# Interface edits in a minibinder against a putative archaeal transcription regulator

The binder covers a mostly helical surface of its target, a predicted transcription regulator from Euryarchaeota. Aliphatic and aromatic side chains run across this surface, with charged residues among them and a polar C-terminal tail at one edge. The binder is a 71-residue protein of three helices.

Target sequence: MQKKKYHGPVEATADILSGRWKPLILWALRDGTLRFGQIEEELSAYKPNITQRMLTKQLRELENDGLIARKVYPEVPPRVEYTLTERYRSLMPIVEQMYNWGKEHMADRIEHE

Starting binder sequence: SMTPSQRLARALRRNDFDEFGEAFLEMLDELRAMVRAGSDPRDIAEALPEALYWYGALFDHLDRVKEARNS

In silico complex, binder last:
Amino acid sequence: MQKKKYHGPVEATADILSGRWKPLILWALRDGTLRFGQIEEELSAYKPNITQRMLTKQLRELENDGLIARKVYPEVPPRVEYTLTERYRSLMPIVEQMYNWGKEHMADRIEHE
Amino acid sequence: SMTPSQRLARALRRNDFDEFGEAFLEMLDELRAMVRAGSDPRDIAEALPEALYWYGALFDHLDRVKEARNS
């Protein structure tokens, strides 16, 4: 597995946040472990224009970046589950603090059109 | 023409998560380009917090939509 190199922490953070559908996928996993079909079902309520092939690709990229963990249980047929990693979970409080601060202290400067 | 922030806000009001994703990716692409180009550190320092704000706004909005459907 080849790890991507970055010119610094800002580029790395921006790249980890990137992906047209990755924020929705990560949000779907916020409350716990899901299987592929459960992720699809959760996302379908928001009517995203994403195919199963694209979802599979996005999940693989998130796993390669260490943001989700993929677990395979040796049942017949095998059960595959996805869970947020501590790497991603450690980012969640930072995002929440930035959002709350901006909402509370800069509301008059935030465009809502 | 609309700014990235205006596009993101409108996408959330319309529950248009395809447009949100597109606009957010464009915002992040610009941030990455500024870093690679060695742009003014002050401009970079403003861009990352804004991206984190909209990431959080998306999550808050998705939670609210989910709550509305589950009630």

All structures and outcomes here are computed predictions, and real binding may differ. Each candidate is made from the incumbent, the best design so far, and is compared with it.

## 1. R32Y

Arg32, on binder helix 2, lies against target Glu11, Ala14 and Asp15, forming a salt bridge with Asp15 and hydrogen bonds to Ser18 and the Ala14 backbone. With R32Y, predicted affinity is about the same, and the starting design remains the incumbent. The tyrosine also covers Glu11, Ala14 and Asp15, and its hydrogen bonds to Asp15 may make up for the lost charge pair.

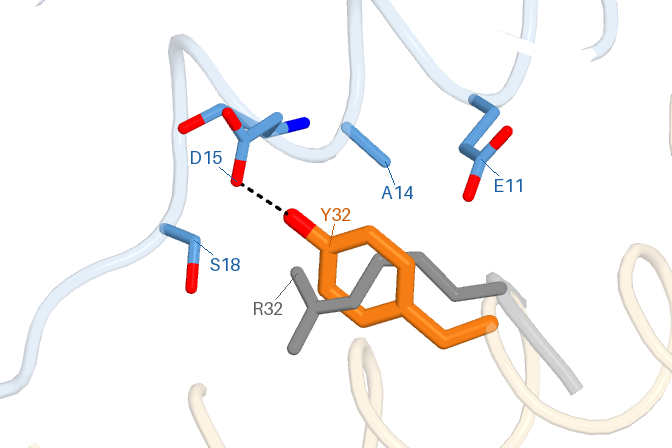
R32Y, with the old side chain in gray, the new one in orange, and target Glu11, Ala14, Asp15 and Ser18 in blue. Only one of the repeated predictions is pictured each time, with dashes for its possible hydrogen bonds; the text counts only contacts that most of the models share.

## 2. D63Y

D63Y replaces a helix 3 aspartate that hydrogen-bonds to target Trp27 and pairs with target Arg30. The candidate comes out far behind in the prediction and is dropped. The model cannot place it reliably on the target, plausibly because tyrosine removes the negative charge and adds considerable bulk.

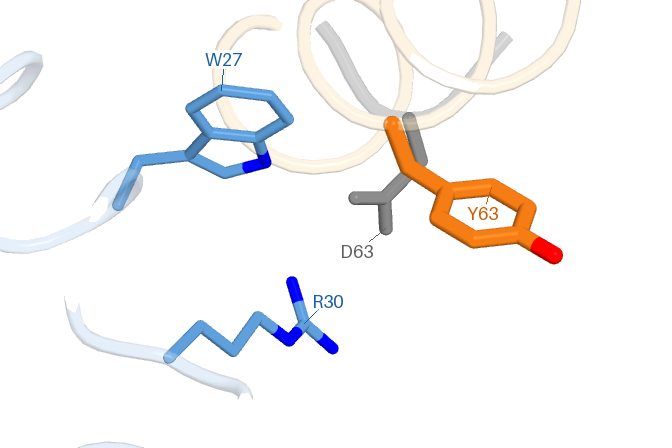
D63Y laid onto the incumbent's pose, beside target Trp27 and Arg30.

## 3. D63L

D63L exchanges the same partner of target Trp27 and Arg30 for a nonpolar residue of similar shape. Predicted affinity decreases sharply, so the binder keeps Asp63. Again no dependable bound arrangement emerges. Since leucine and tyrosine both fail, loss of the carboxylate is a likelier cause than size alone.

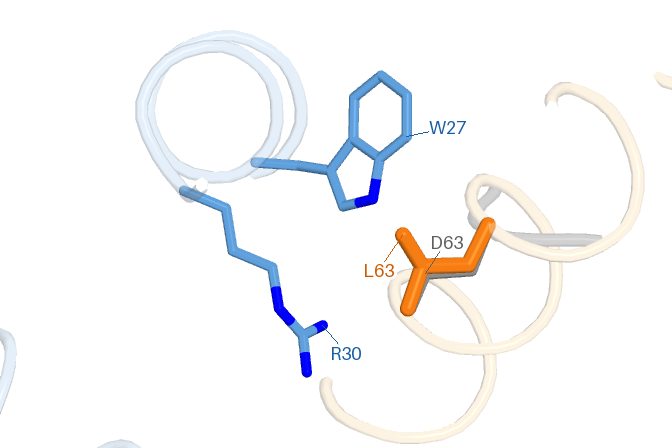
D63L superimposed on the incumbent's pose, with target Trp27 and Arg30.

## 4. Q6E

Gln6, on binder helix 1, rests against target Glu111 and hydrogen-bonds to it. Q6E comes out about level in the prediction and is not adopted. The glutamate keeps the contact but trades the hydrogen bond for a meeting of like charges. The target's loop may be exposed enough for water to soften the repulsion.

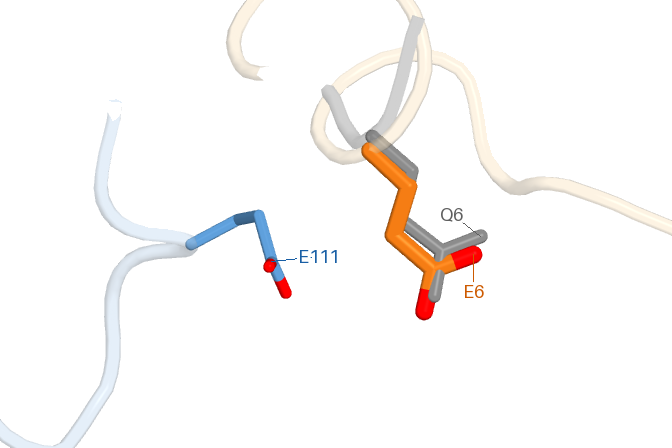
Q6E next to target Glu111.

## 5. F17N

F17N puts a small polar residue on helix 2, where phenylalanine contacts target Leu24 and Tyr46. By the model, this candidate is less likely to bind, and it is set aside. The asparagine finds no lasting partner, and the binder shifts, with its Arg13 and Asp18 losing hydrogen bonds to the target backbone. The ring probably helps hold the binder in position.

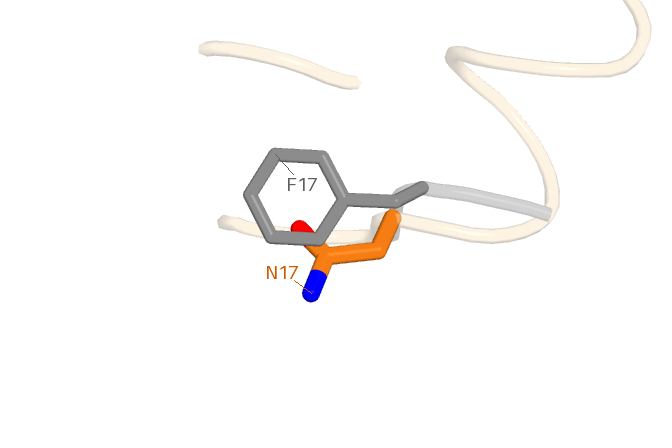
F17N, with the old binder laid onto the new pose and no target residue near enough to draw.

## 6. G21L

Gly21, on binder helix 2, only grazes target Arg20. G21L leaves predicted affinity essentially unchanged, and the glycine stays. The leucine reaches target Trp21, Pro23 and Leu24, but binder Phe17 loses target Leu24, and binder Asp18 loses target Pro48 and Asn49. The gains and losses appear to cancel.

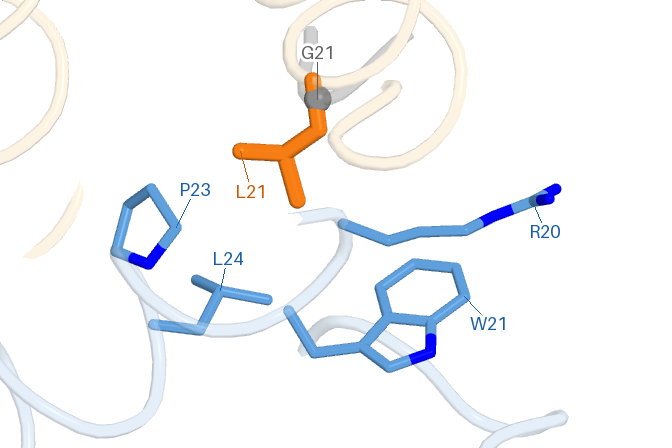
G21L among target Arg20, Trp21, Pro23 and Leu24.

## 7. R36Y and P49M

R36Y replaces a helix 2 arginine that touches target His7 and forms a salt bridge with Glu11, while P49M replaces a helix 3 proline lying against target Met98. The pair comes out ahead in the prediction and becomes the incumbent.

Binder Tyr36 rests on target Glu11 and hydrogen-bonds to it, and binder Met49 spans target Met98 and Trp101. Binder Phe24 and Leu52 also gain contact with target Leu17. Broader nonpolar packing, or removal of a proline from a helix, could explain the gain, but neither edit can be credited alone.

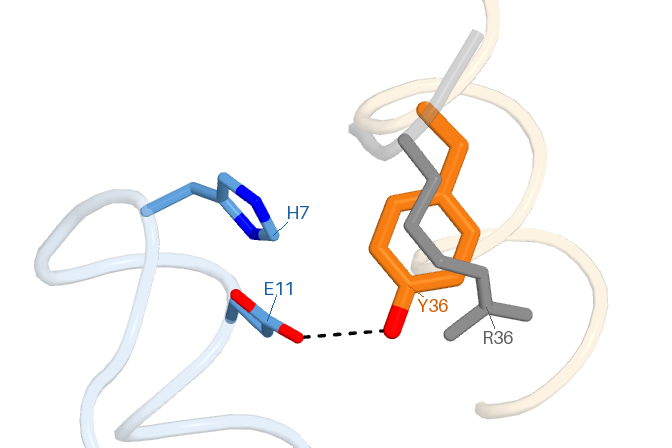
R36Y with target His7 and Glu11.

## 8. F24L and F59V

F24L and F59V shrink two binder rings: Phe24 on helix 2, which meets target Leu17, and Phe59 on helix 3, which meets target Pro23 and Trp27. The model finds the candidate far less likely to bind, and both rings are retained. No trustworthy complex is predicted. The smaller side chains may leave gaps at the interface or within the binder, though their effects cannot be separated.

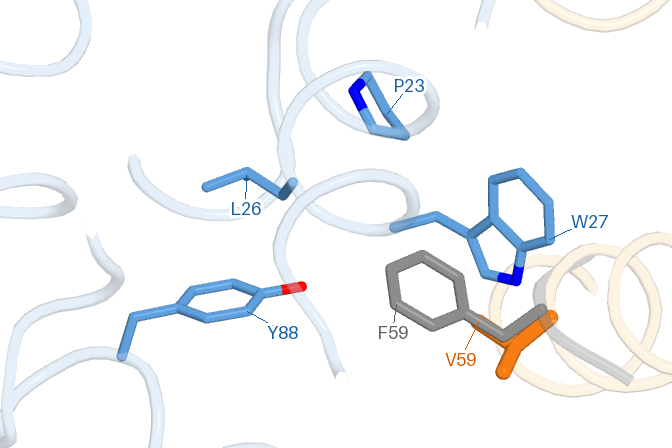
F59V laid onto the incumbent's pose, near target Pro23, Leu26, Trp27 and Tyr88.

## 9. M49W

M49W enlarges the helix 3 residue that contacts target Met98 and Trp101. Predicted affinity holds roughly steady, so methionine is carried forward. The tryptophan keeps both partners and extends to target Gly102 and Ile110. The site seems to have room for a large ring without rewarding the extra surface.

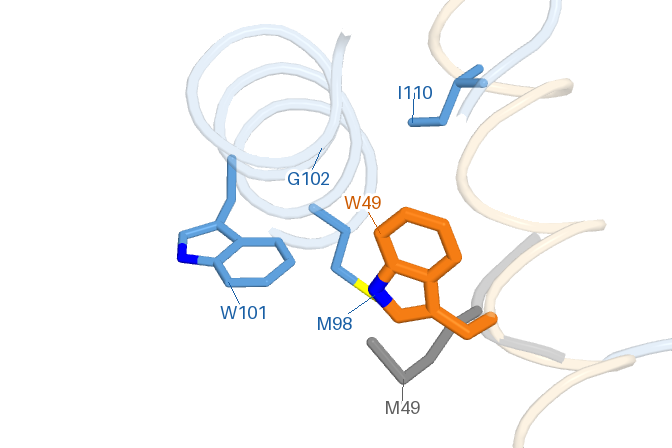
M49W against target Met98, Trp101, Gly102 and Ile110.

## 10. A9H and R10E

A9H and R10E alter binder helix 1, where Ala9 brushes target Glu111 and Glu113 and Arg10 has no consistent target partner. Predicted affinity decreases greatly, and neither edit is kept. The histidine only skims target Glu111 and His112, and the glutamate remains unengaged, so the contacts do not explain the loss. Reversing a positive charge near the target's acidic tail is one possible cause.

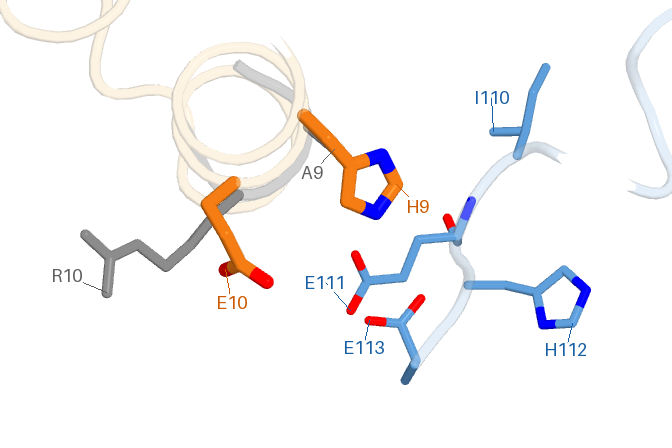
A9H and R10E, with target Ile110, Glu111, His112 and Glu113.

## 11. L28N and Y55I

Binder Leu28, on helix 2, sits against target Leu17 and Ser18. Binder Tyr55, on helix 3, contacts target Leu17, Pro23, Tyr88 and Val95, with a hydrogen bond to Tyr88. Together, L28N and Y55I come out behind in the prediction and are discarded.

The asparagine hydrogen-bonds to the backbone of target Ala14, while the isoleucine reaches only Leu17 and Val95. Binder Phe24 and Leu52 both lose target Leu17. Thinner packing around that leucine is a plausible cost of the combined edits.

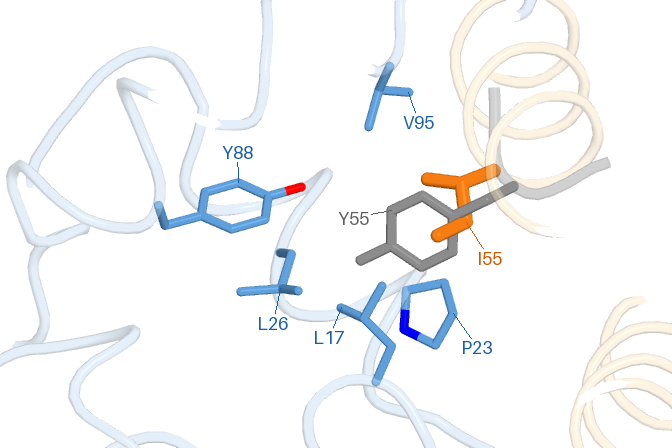
Y55I with target Leu17, Pro23, Leu26, Tyr88 and Val95.

## 12. Q6N and L48V

Q6N and L48V each remove a carbon, from binder Gln6 beside target Glu111 and from binder Leu48, on helix 3, beside target Val10 and Thr13. This candidate falls far behind in the prediction, leaving the incumbent in place. The asparagine hardly reaches the target's tail, the valine retains only Val10, and binder Tyr55 loses its packing against target Tyr88. Shorter reach may matter, but these modest changes do not fully explain so large a drop.

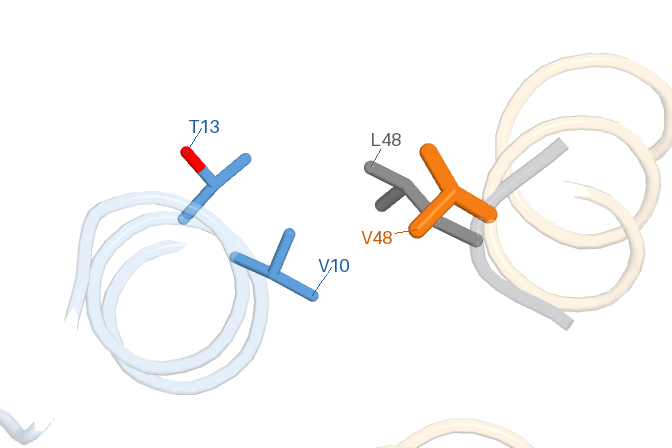
L48V beside target Val10 and Thr13.

## 13. G21W and R69Q

G21W adds a large ring where glycine just reaches target Arg20. R69Q replaces an arginine near the end of helix 3 that contacts target Ala45 and hydrogen-bonds to Tyr46. By the model, binding is much less likely, and the pair is rejected.

The tryptophan lies on target Arg20 and Pro23, binder Glu22 loses its salt bridge to Arg20, and the glutamine makes only a glancing contact with Ala45. Disrupted polar interactions at either site could be responsible.

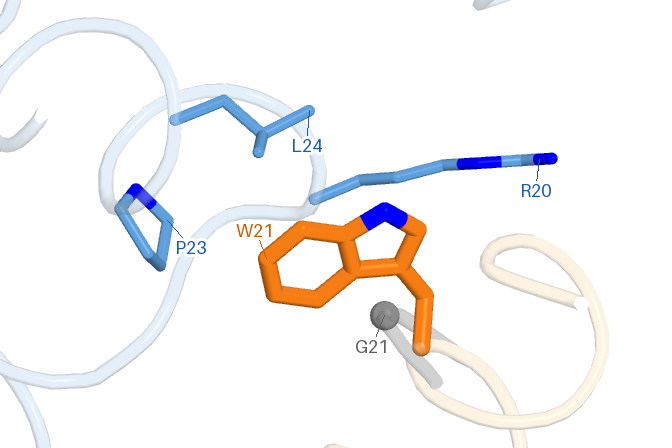
G21W near target Arg20, Pro23 and Leu24.

## 14. E50M

Glu50, on binder helix 3, makes no persistent contact with the target. With E50M, predicted affinity increases, and this candidate becomes the incumbent. The methionine reaches target Ile110, although binder Leu48 loses target Val10. The benefit probably comes from covering a nonpolar side chain, and perhaps also from removing a negative charge near the acidic tail.

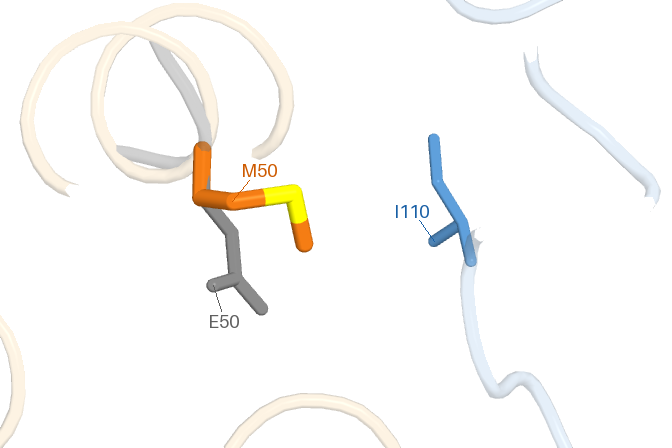
E50M with target Ile110.

## 15. A57I

A57I puts a branched side chain on helix 3, where alanine lies against target Tyr99. The candidate comes out far behind in the prediction, so alanine remains. The isoleucine still contacts Tyr99, while binder Asp18 trades its salt bridge with target Lys47 for contacts with Pro48 and Asn49. The local contacts offer no clear explanation, though added bulk may disturb a close fit.

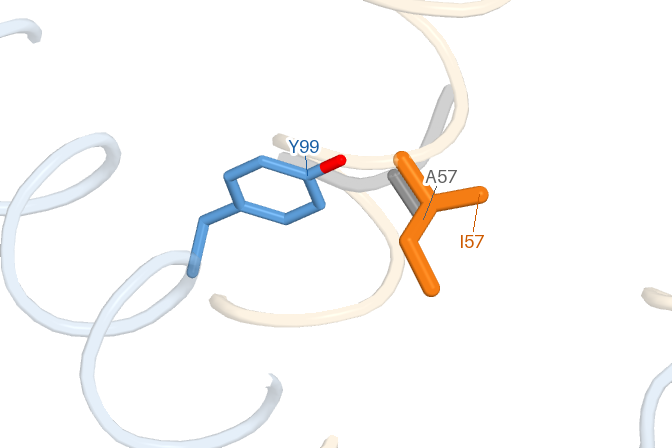
A57I against target Tyr99.

## 16. R32K

In the incumbent, binder Arg32 pairs with target Asp15 and hydrogen-bonds to Ser18. R32K is about as likely to bind, by the model, and is not carried forward. The lysine preserves the salt bridge and contacts target Glu11 and Ala14, but gives up Ser18. Arginine, lysine and tyrosine all make a polar interaction with Asp15, which may be why they perform alike.

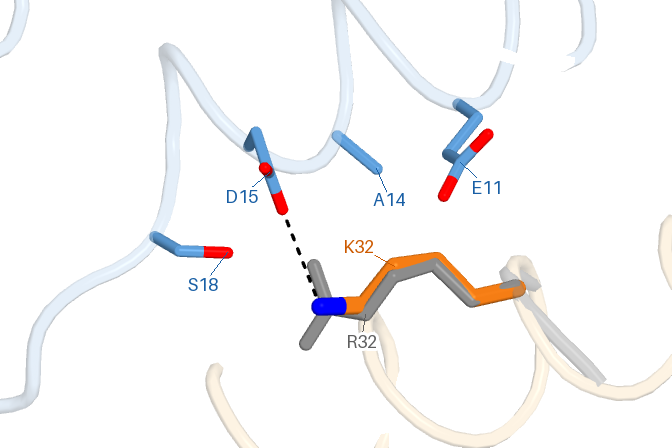
R32K with target Glu11, Ala14, Asp15 and Ser18.

## 17. Y55S

Y55S removes the helix 3 ring that sits among target Leu17, Pro23, Tyr88 and Val95 and hydrogen-bonds to Tyr88. Predicted affinity decreases steeply, and the incumbent stands. The model finds no convincing placement for this binder. Serine has a hydroxyl but is presumably too small and polar to fill this mostly hydrophobic site.

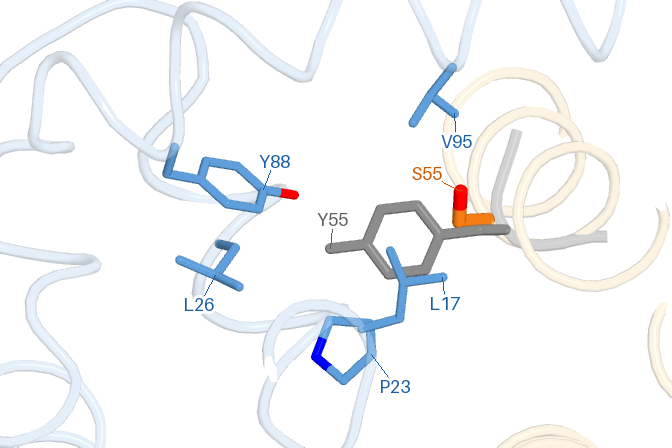
Y55S laid onto the incumbent's pose, among target Leu17, Pro23, Leu26, Tyr88 and Val95.

## 18. Y55F

Y55F keeps that ring and removes only the hydroxyl that bonds to target Tyr88. The prediction puts it about even with the incumbent, which keeps its tyrosine. The phenylalanine contacts target Leu17, Pro23, Met92 and Val95. Set beside the serine result, this suggests that the ring matters and the hydrogen bond is dispensable. The loss with isoleucine agrees, although that candidate carries a second edit.

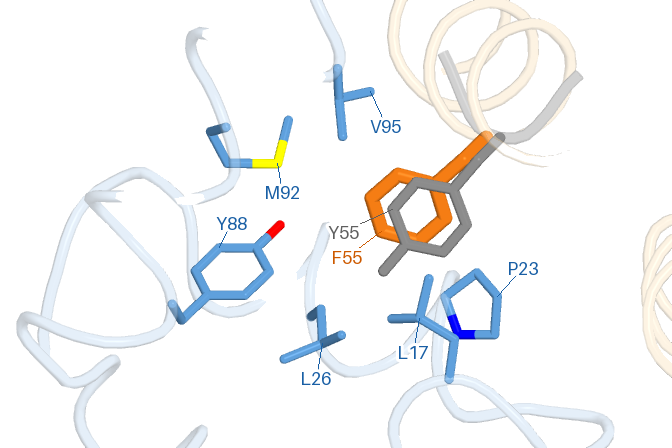
Y55F among target Leu17, Pro23, Leu26, Tyr88, Met92 and Val95.

## 19. A57G

A57G deletes the methyl group with which binder Ala57 meets target Tyr99. Predicted affinity shows no clear change, and the edit is not adopted. The glycine scarcely reaches Tyr99. Binder Asp18 loses its salt bridge with target Lys47 here too, so that loss is unlikely to explain A57I. Position 57 appears mainly to need a small residue.

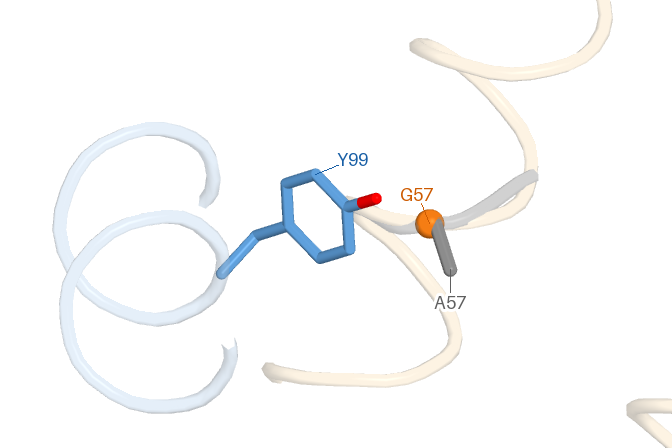
A57G beside target Tyr99.

## The final design

The best design overall is candidate 14, which carries R36Y, P49M and E50M. It comes out far ahead of the starting design in the prediction, and its interface is modelled with confidence.

Final binder sequence: SMTPSQRLARALRRNDFDEFGEAFLEMLDELRAMVYAGSDPRDIAEALMMALYWYGALFDHLDRVKEARNS

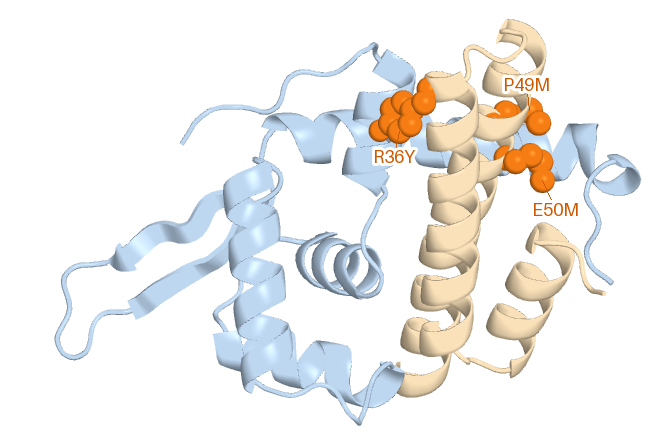
The final complex, with the target in pale blue, the binder in pale orange and the side chains changed by R36Y, P49M and E50M as orange spheres.

## What this target wants from a binder

The predictions favor a hydrophobic binding face supported by well-placed charges, with the clearest requirements on binder helix 3. Position 55 calls for an aromatic ring, tyrosine or phenylalanine, against target Leu17, Pro23 and Val95. Position 63 favors aspartate facing target Trp27 and Arg30, and position 57 favors alanine or glycine beside target Tyr99. On helix 2, phenylalanine at 17 is preferred to asparagine next to target Tyr46. Binder Phe24, Leu28, Leu48 and Phe59 also seem worth keeping, though the evidence comes only from paired edits.

Predicted affinity gains from methionine at binder position 50, reaching target Ile110, and from tyrosine at 36 combined with methionine at 49, facing target Glu11 and Met98. Other choices are flexible: position 49 also accepts tryptophan, and position 32 accepts arginine, lysine or tyrosine opposite target Asp15.

The predictions argue against removing the carboxylate at 63, replacing the rings at 17 or 55 with small polar residues, and adding bulk at 57. They also disfavor the combinations A9H with R10E, Q6N with L48V, and G21W with R69Q. Extra contact alone, as with leucine at 21 or tryptophan at 49, brings no predicted gain, so new packing is best added while the aromatic contacts and the Asp63 charge pair stay intact.